# Side-chain preferences of a minibinder against a Mytilus CARD domain-containing protein

The target is a CARD domain-containing protein from Mytilus, or possibly one domain of it.

Target sequence: MAETNKRIEKCLSFIKDNLTHVDSVVDKLIESDVIPMTERDSIVSKPLEREQIQSLLDVVTRKQKGDVFLAALVETKNEHVAVQIKSVKLSGEMETLGRSPTYSLTDRNVSIFITSH

Starting minibinder: SPPSPEEEEEIKAGKSLFVAMYSRANKLKKKGLLSEEQADRYRKIGKEISKKHPNKDPDEVDTYILRLLNQ

The two are predicted to dock like this:
């Protein structure tokens, strides 16, 4: 629960650039009792979508409802945003495992892979 | 048993491709270049490709999907 809220805070720019169907996300959060109607008006009255998303994220993180937010994303064609949030690493220790070996594909094998339909 | 480093890299690539294809579909819809139905099909096909061909170039996947949608 606390981890998801921290992950959200670490990828705010991605969320603001990629979240869509903001009204549907807000409606799901109202249905889940995260957002009361009075806060809905504050969010949807913002003139810019990025401002609406920022206001939405402020409510979600303030109330520590990141897991409910993830569920709403999946239900509103924003599964890619949910996947991105879950992929955020919170520990420097996890980063020491990120070096991958050079994977050797020959140039000829790459062209065969391209024509797979 | 835990995935090998090679398997972990394939999983990461598949997630990266999945995210890229959903983002492209949503942008194309927002620009009016796809209908909602077409964007749904784009997202579905992109998700399937990200699982089966995690290392495929997103530009090649985009071209393939758009060709299918134009049928």
């Amino acid at each position: 629960m606390a981890e998801t809220n921290k992950r959200i805070e670490k990828c705010l720019s991605f969320i603001k650039d990629n979240l869509t169907h903001v009204d549907s996300v807000v409606d799901k959060l109202i249905e889940s009792d995260v957002i009361p109607m009075t806060e809905r008006d504050s969010i949807v009255s913002k003139p810019l979508e990025r401002e609406q998303i920022q206001s939405l994220l402020d409510v979600v993180t303030r109330k520590q409802k990141g897991d409910v937010f993830l569920a709403a994303l999946v239900e509103t064609k924003n599964e890619h945003v949910a996947v991105q949030i879950k992929s955020v690493k919170l520990s420097g220790e996890m980063e020491t495992l990120g070096r991958s070996p050079t994977y050797s594909l020959t140039d000829r094998n790459v062209s065969i892979f391209i024509t797979s339909h | 048993s835990p995935p090998s480093p090679e398997e972990e890299e394939e999983i990461k690539a598949g997630k990266s491709l999945f995210v890229a294809m959903y983002s492209r579909a949503n942008k194309l819809k927002k620009k009016g270049l796809l209908s909602e139905e077409q964007a749904d099909r784009y997202r579905k096909i992109g998700k399937e490709i990200s699982k089966k061909h995690p290392n495929k170039d997103p530009d090649e996947v985009d071209t393939y999907i758009l060709r299918l949608l134009n049928q």

All structures and binding outcomes described here are computed predictions, not measurements.

## The central face of helix 1

The first mutant carries K12E and V19I in the binder's helix 1. Lys12 has no stable partner, while Val19 rests against target Phe14, His80 and Val83. The result is a predicted gain, and this mutant becomes the reference, the best design so far, on which further mutations are made. In a shifted pose, Ile19 also reaches target Gln84 and Glu12 remains unengaged. The extra carbon may fill the site better, though neither mutation is tested alone.

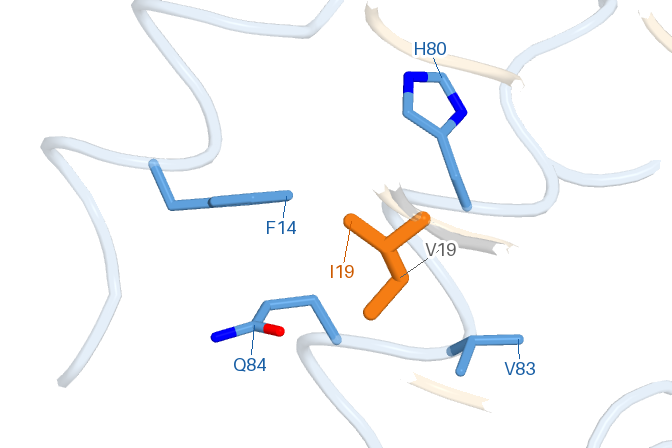
V19I beside target Phe14, His80, Val83 and Gln84, with the old side chain gray, the new one orange and target residues blue. Here and below, any dashes link polar atoms that lie close in one sampled model; the text follows the consensus of the predictions, so the two can differ.

F18V and N26Q alter the same helix, where Phe18 lies against target Glu79, His80 and Val83, and Asn26 against target Thr20. The calculation strongly disfavors the pair and finds no reliable pose. Valine may be too short for its site, or glutamine too long.

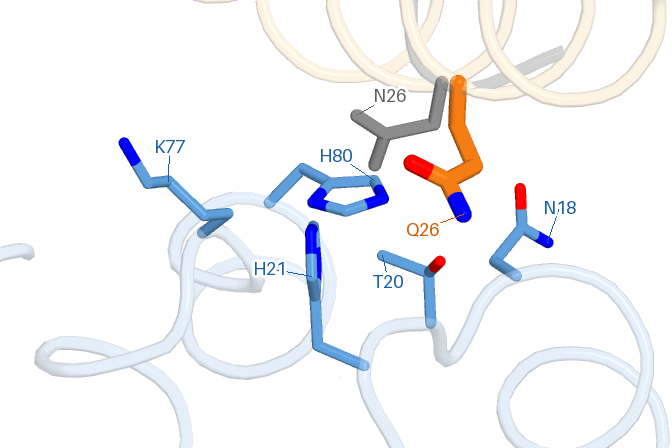
N26Q near target Asn18, Thr20, His21, Lys77 and His80.

F18Y adds a hydroxyl to that phenyl ring, while E8K reverses a helix 1 charge that only grazes target Arg99. A large predicted loss follows, with no dependable placement of the binder. Burying the hydroxyl could be costly, as could bringing lysine near arginine.

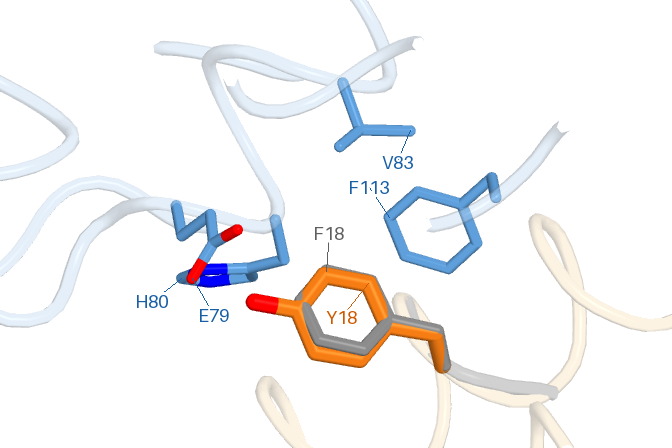
F18Y with target Glu79, His80, Val83 and Phe113.

F18T replaces the ring with a small polar side chain and accompanies S50A, at a helix 2 position without lasting target contact. This mutant is heavily disfavored, and its pose is uncertain. Position 18 is common to all three losses, suggesting that it tolerates small or hydroxyl-bearing residues poorly.

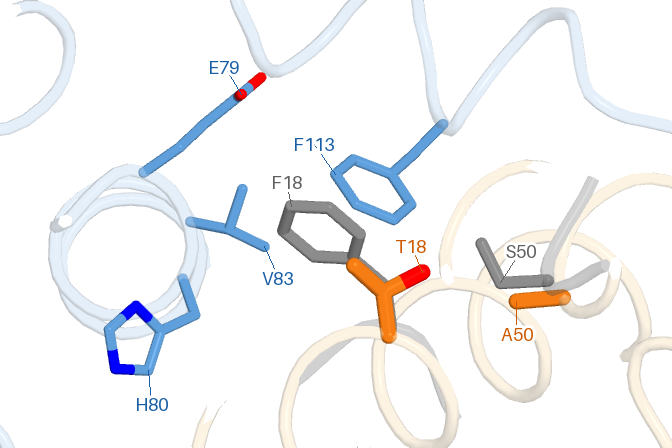
F18T and S50A, shown with target Glu79, His80, Val83 and Phe113.

## Charged contacts and the periphery

K30R changes the helix 1 lysine that forms a salt bridge with target Glu49, and R43Y replaces a helix 2 arginine lying against the similarly charged target Lys77. The predicted loss is large. No trustworthy complex emerges, so the cause is open: arginine may not reproduce the salt bridge's geometry, or tyrosine may crowd its neighbors.

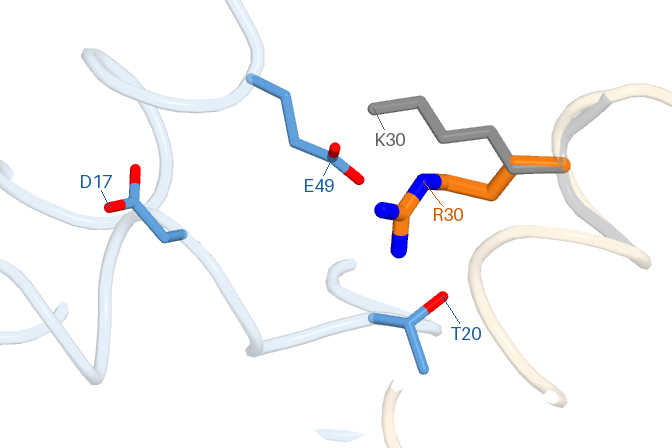
K30R near target Asp17, Thr20 and Glu49.

E10Q and K51L remove peripheral charges. Glu10 in helix 1 has no regular partner, and Lys51 in helix 2 merely brushes target His117. The prediction is essentially unchanged, and the reference stays. Although the pose shifts, neither new residue engages the target, consistent with a minor role for both positions.

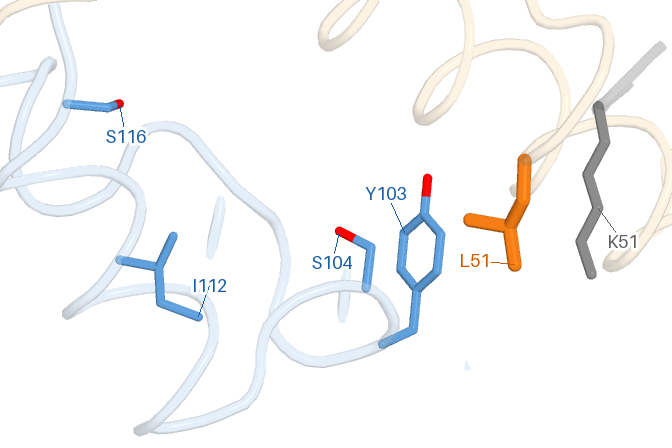
K51L with target Tyr103, Ser104, Ile112 and Ser116.

P3Y replaces a proline in the binder's N-terminal loop that touches target Arg99, while K47W replaces the helix 2 lysine paired with target Glu79. The calculation disfavors this mutant. The binder moves, leaving Tyr3 free and Trp47 against target Thr106, hydrogen-bonded to its backbone. These new interactions apparently do not repay the lost salt bridge and loop contact.

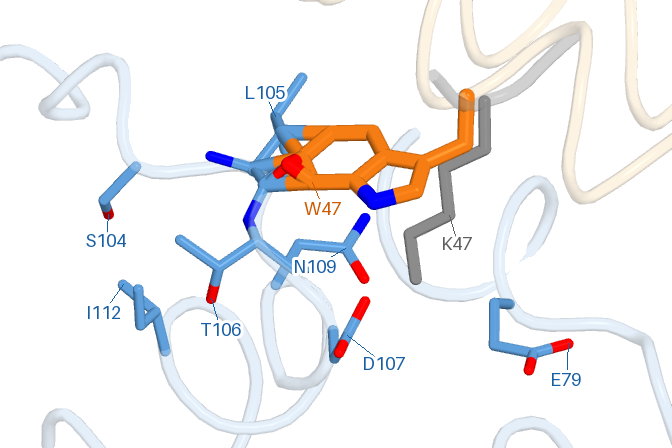
K47W among target residues including Glu79, Leu105 and Thr106.

E10I makes the unengaged binder position 10 hydrophobic, and R43K shortens the side chain pressed against target Lys77. Together they give a predicted gain and enter the reference. In the adjusted pose, Ile10 has no partner, Lys43 only skims target Lys77, and binder Glu36 gains a hydrogen bond to target His21. Reduced repulsion between positive charges is a plausible explanation.

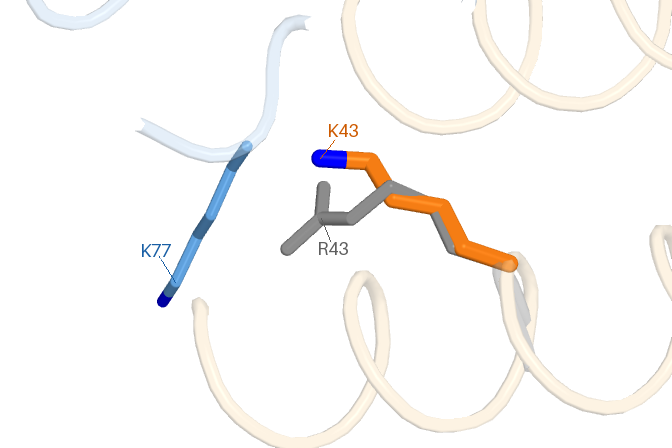
R43K beside target Lys77.

P3L in the loop and K29R in helix 1 change residues that make no persistent target contact in this reference. The pair is favored by the calculation and carried forward. Leu3 stays free, while Arg29 hydrogen-bonds to target Thr20, perhaps helped by its longer reach. The accompanying shift costs binder Ile19 its contact with target Val83, and binder Asn26 a hydrogen bond to target His80, so the contacts explain the gain only partly.

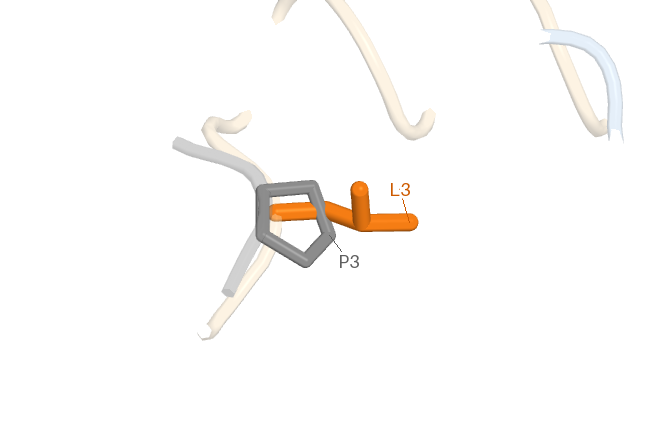
P3L, with no target residue close enough to be drawn.

I10Q makes the free binder position 10 polar, and K43R restores arginine where lysine lightly touches target Lys77. The outcome is a predicted loss. Arg43 again presses on that lysine, and the pose shifts. Binder Asn26 gains a hydrogen bond to the backbone of target Lys77, but binder Glu36 loses its salt bridge to that residue and binder Asp40 its packing. The bond from binder Arg29 to target Thr20 also disappears. Arginine seems to disturb the acidic contacts around the target lysine.

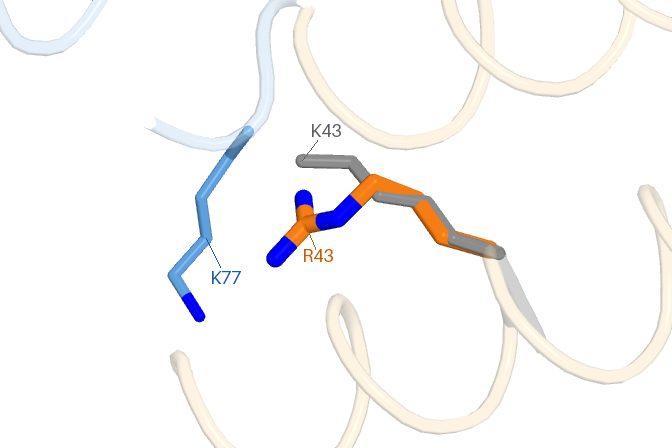
K43R next to target Lys77.

## The surface around target His80 and Val83

E6F and Y22R both fall in helix 1, where Glu6 has no stable partner and Tyr22 leans on target His80. The mutant is strongly disfavored and cannot be placed with confidence. Exchanging an aromatic packing surface for a flexible cation is the likelier cause, although Phe6 may contribute.

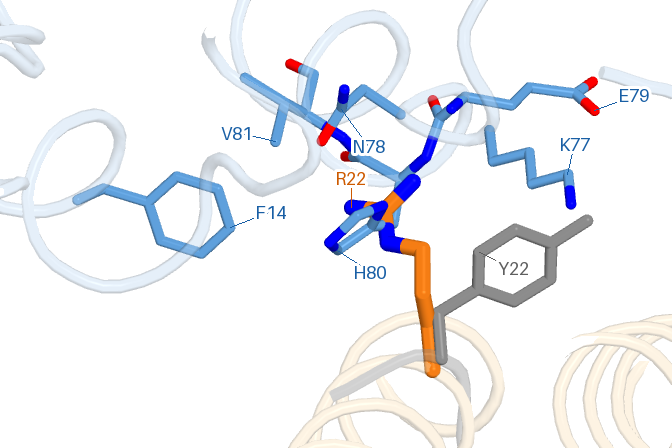
Y22R among target residues including Phe14, Lys77, Glu79 and His80.

K15E and F18L lie one helical turn apart. Binder Lys15 touches target Val83 and hydrogen-bonds to target Ser87, while binder Phe18 now contacts target Glu79, His80, Val83 and His117. The calculation returns a gain, and both mutations are kept. Glu15 retains the Val83 contact, and Leu18 touches only His80. As the pose shifts, binder Ile19 regains target Val83, binder Tyr22 and Lys47 settle against target Glu79, and binder Arg29 releases target Thr20. Leucine, nonpolar and longer than valine or threonine but smaller than either aromatic residue, may let its neighbors approach more closely. The share due to K15E is unresolved.

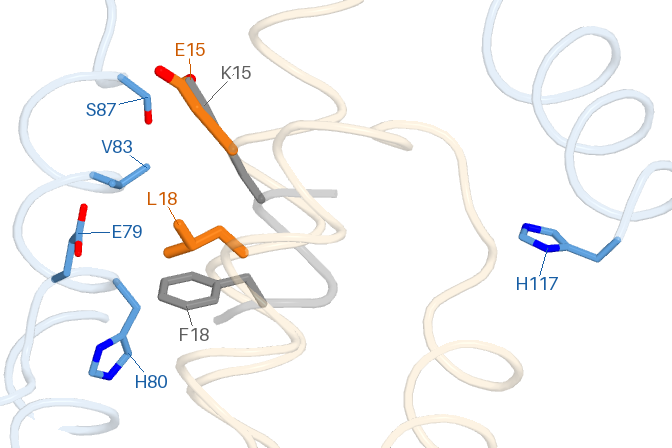
F18L and K15E with target Glu79, His80, Val83, Ser87 and His117.

E9K reverses an unengaged helix 1 charge, while I19W enlarges the residue seated on target Phe14, His80, Val83 and Gln84. This brings a large predicted loss. The binder adopts a different pose, with Trp19 against target Thr20 and His80 and Lys9 still free. The indole is probably too bulky for a site that accepts valine and isoleucine.

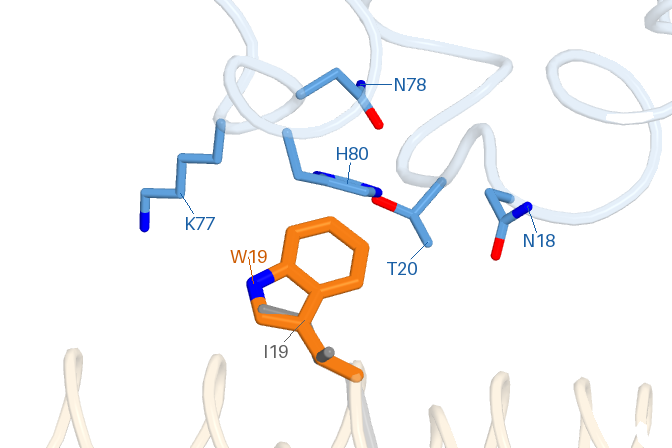
I19W near target Asn18, Thr20, Lys77, Asn78 and His80.

E15D shortens the binder acid touching target Val83, and N55Y replaces a loop residue resting on target Val110. The calculation shows no clear preference, so neither is retained. With some movement of the binder, Asp15 keeps its contact, Tyr55 has none, and Lys43 hydrogen-bonds to the backbone of target Lys77. These changes may be minor or may offset each other.

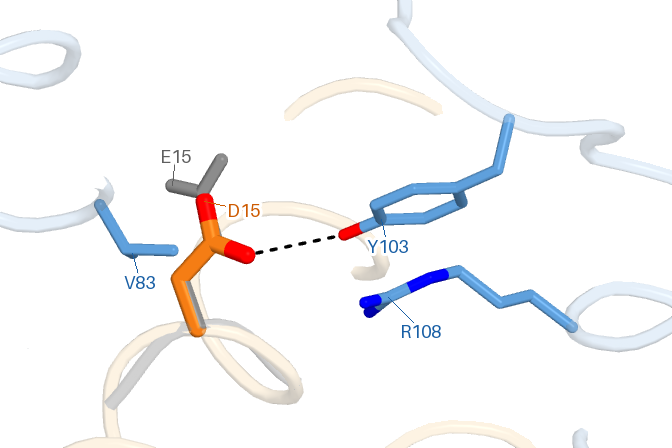
E15D with target Val83, Tyr103 and Arg108.

## The N-terminal region and the polar flank

E9K and I10E alter adjacent helix 1 residues, neither in sustained contact with the target. The predicted outcome is about level, and the reference stands. Both new side chains remain unengaged despite a shift in pose. This tolerance suggests that the earlier gain owed more to R43K than to E10I.

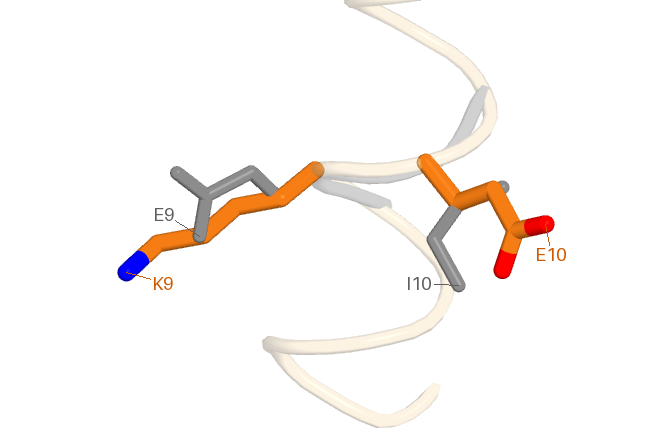
I10E and E9K, with no target residue near enough to show.

K30V removes the binder's salt bridge to target Glu49, while E36R reverses the helix 2 acid that bonds with target His21 and Lys77. A large loss is predicted, and no convincing pose is found. Both salt bridges are presumably forfeited, and Arg36 would add a positive charge near the target lysine.

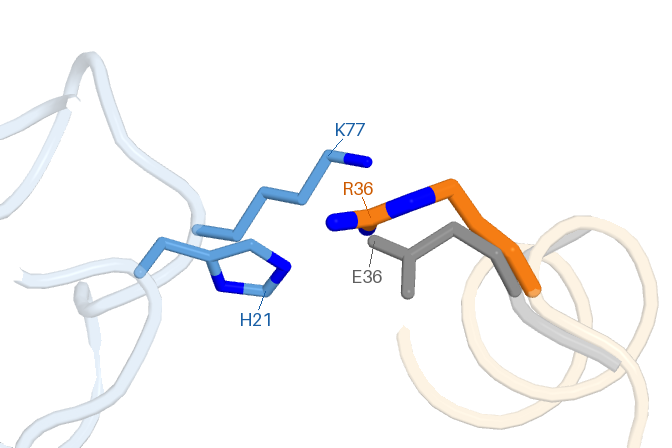
E36R beside target His21 and Lys77.

L3P and K43R restore two starting residues, where binder Leu3 is free and Lys43 makes only glancing contact with target Lys77. The calculation strongly disfavors the reversion. In the shifted pose Pro3 has no steady partner, while Arg43 again crowds the target lysine, supporting the repulsion argument. The contacts do not explain why this loss exceeds that of I10Q with K43R.

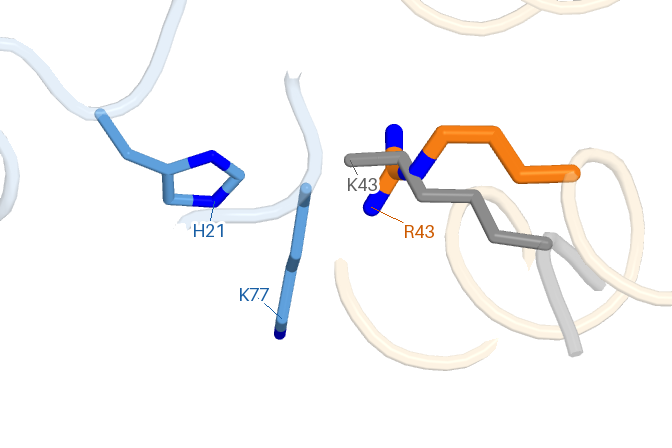
K43R with target His21 and Lys77.

N26H enlarges the helix 1 residue against target Thr20, and D40E lengthens a helix 2 acid that both packs against and pairs with target Lys77. The mutant suffers a large predicted loss and lacks a well-defined pose. Since D40E preserves charge, a poor geometric fit at either position is a reasonable inference.

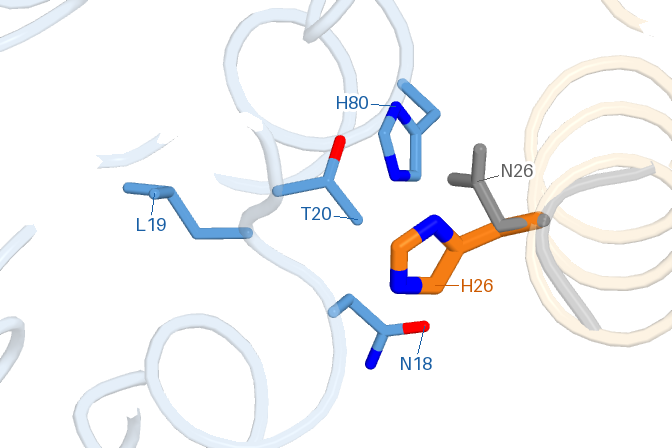
N26H near target Asn18, Leu19, Thr20 and His80.

## The interface as a whole

The best design is the reference established by K15E and F18L, which also carries P3L, E10I, K12E, V19I, K29R and R43K. It shows a large predicted gain over the start, and its interface is modelled with confidence.

Final sequence: SPLSPEEEEIIEAGESLLIAMYSRANKLRKKGLLSEEQADRYKKIGKEISKKHPNKDPDEVDTYILRLLNQ

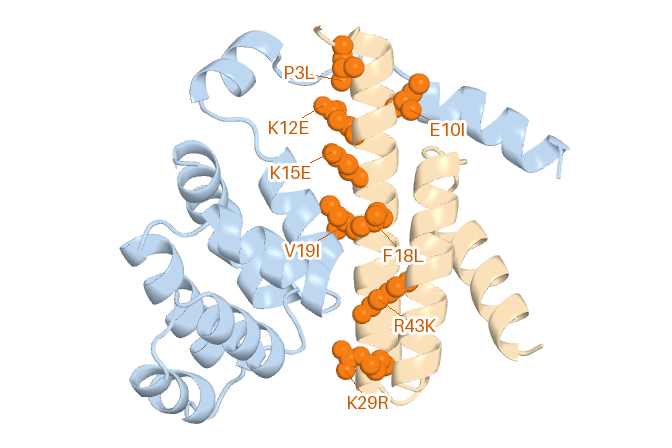
The final complex, with the target pale blue, the binder pale orange and side chains that differ from the start as orange spheres.

The predictions favor a binder whose helix 1 packs around target His80. This calls for medium-sized aliphatic residues, Leu18 and Ile19, the latter also covering target Phe14, Val83 and Gln84, together with the aromatic Tyr22. Nearby, binder Glu15 touches target Val83, and binder Glu12 forms a salt bridge with target Lys89 in the final model.

Around this core, the favored designs keep complementary charges: binder Lys30 opposite target Glu49, binder Lys47 opposite target Glu79, and binder Glu36 and Asp40 around target Lys77. They also retain the compact Asn26 against target Thr20 and prefer lysine to arginine at binder position 43, whereas positions 10 and 51 appear permissive.

Because mutations come in pairs, individual assignments remain inferences. With that limit, the predictions argue against small or hydroxyl-bearing residues at binder position 18, tryptophan at 19, arginine at 22 or 43, larger side chains at 26, and changes that remove or reshape the salt bridges to target Glu49, Lys77 and Glu79.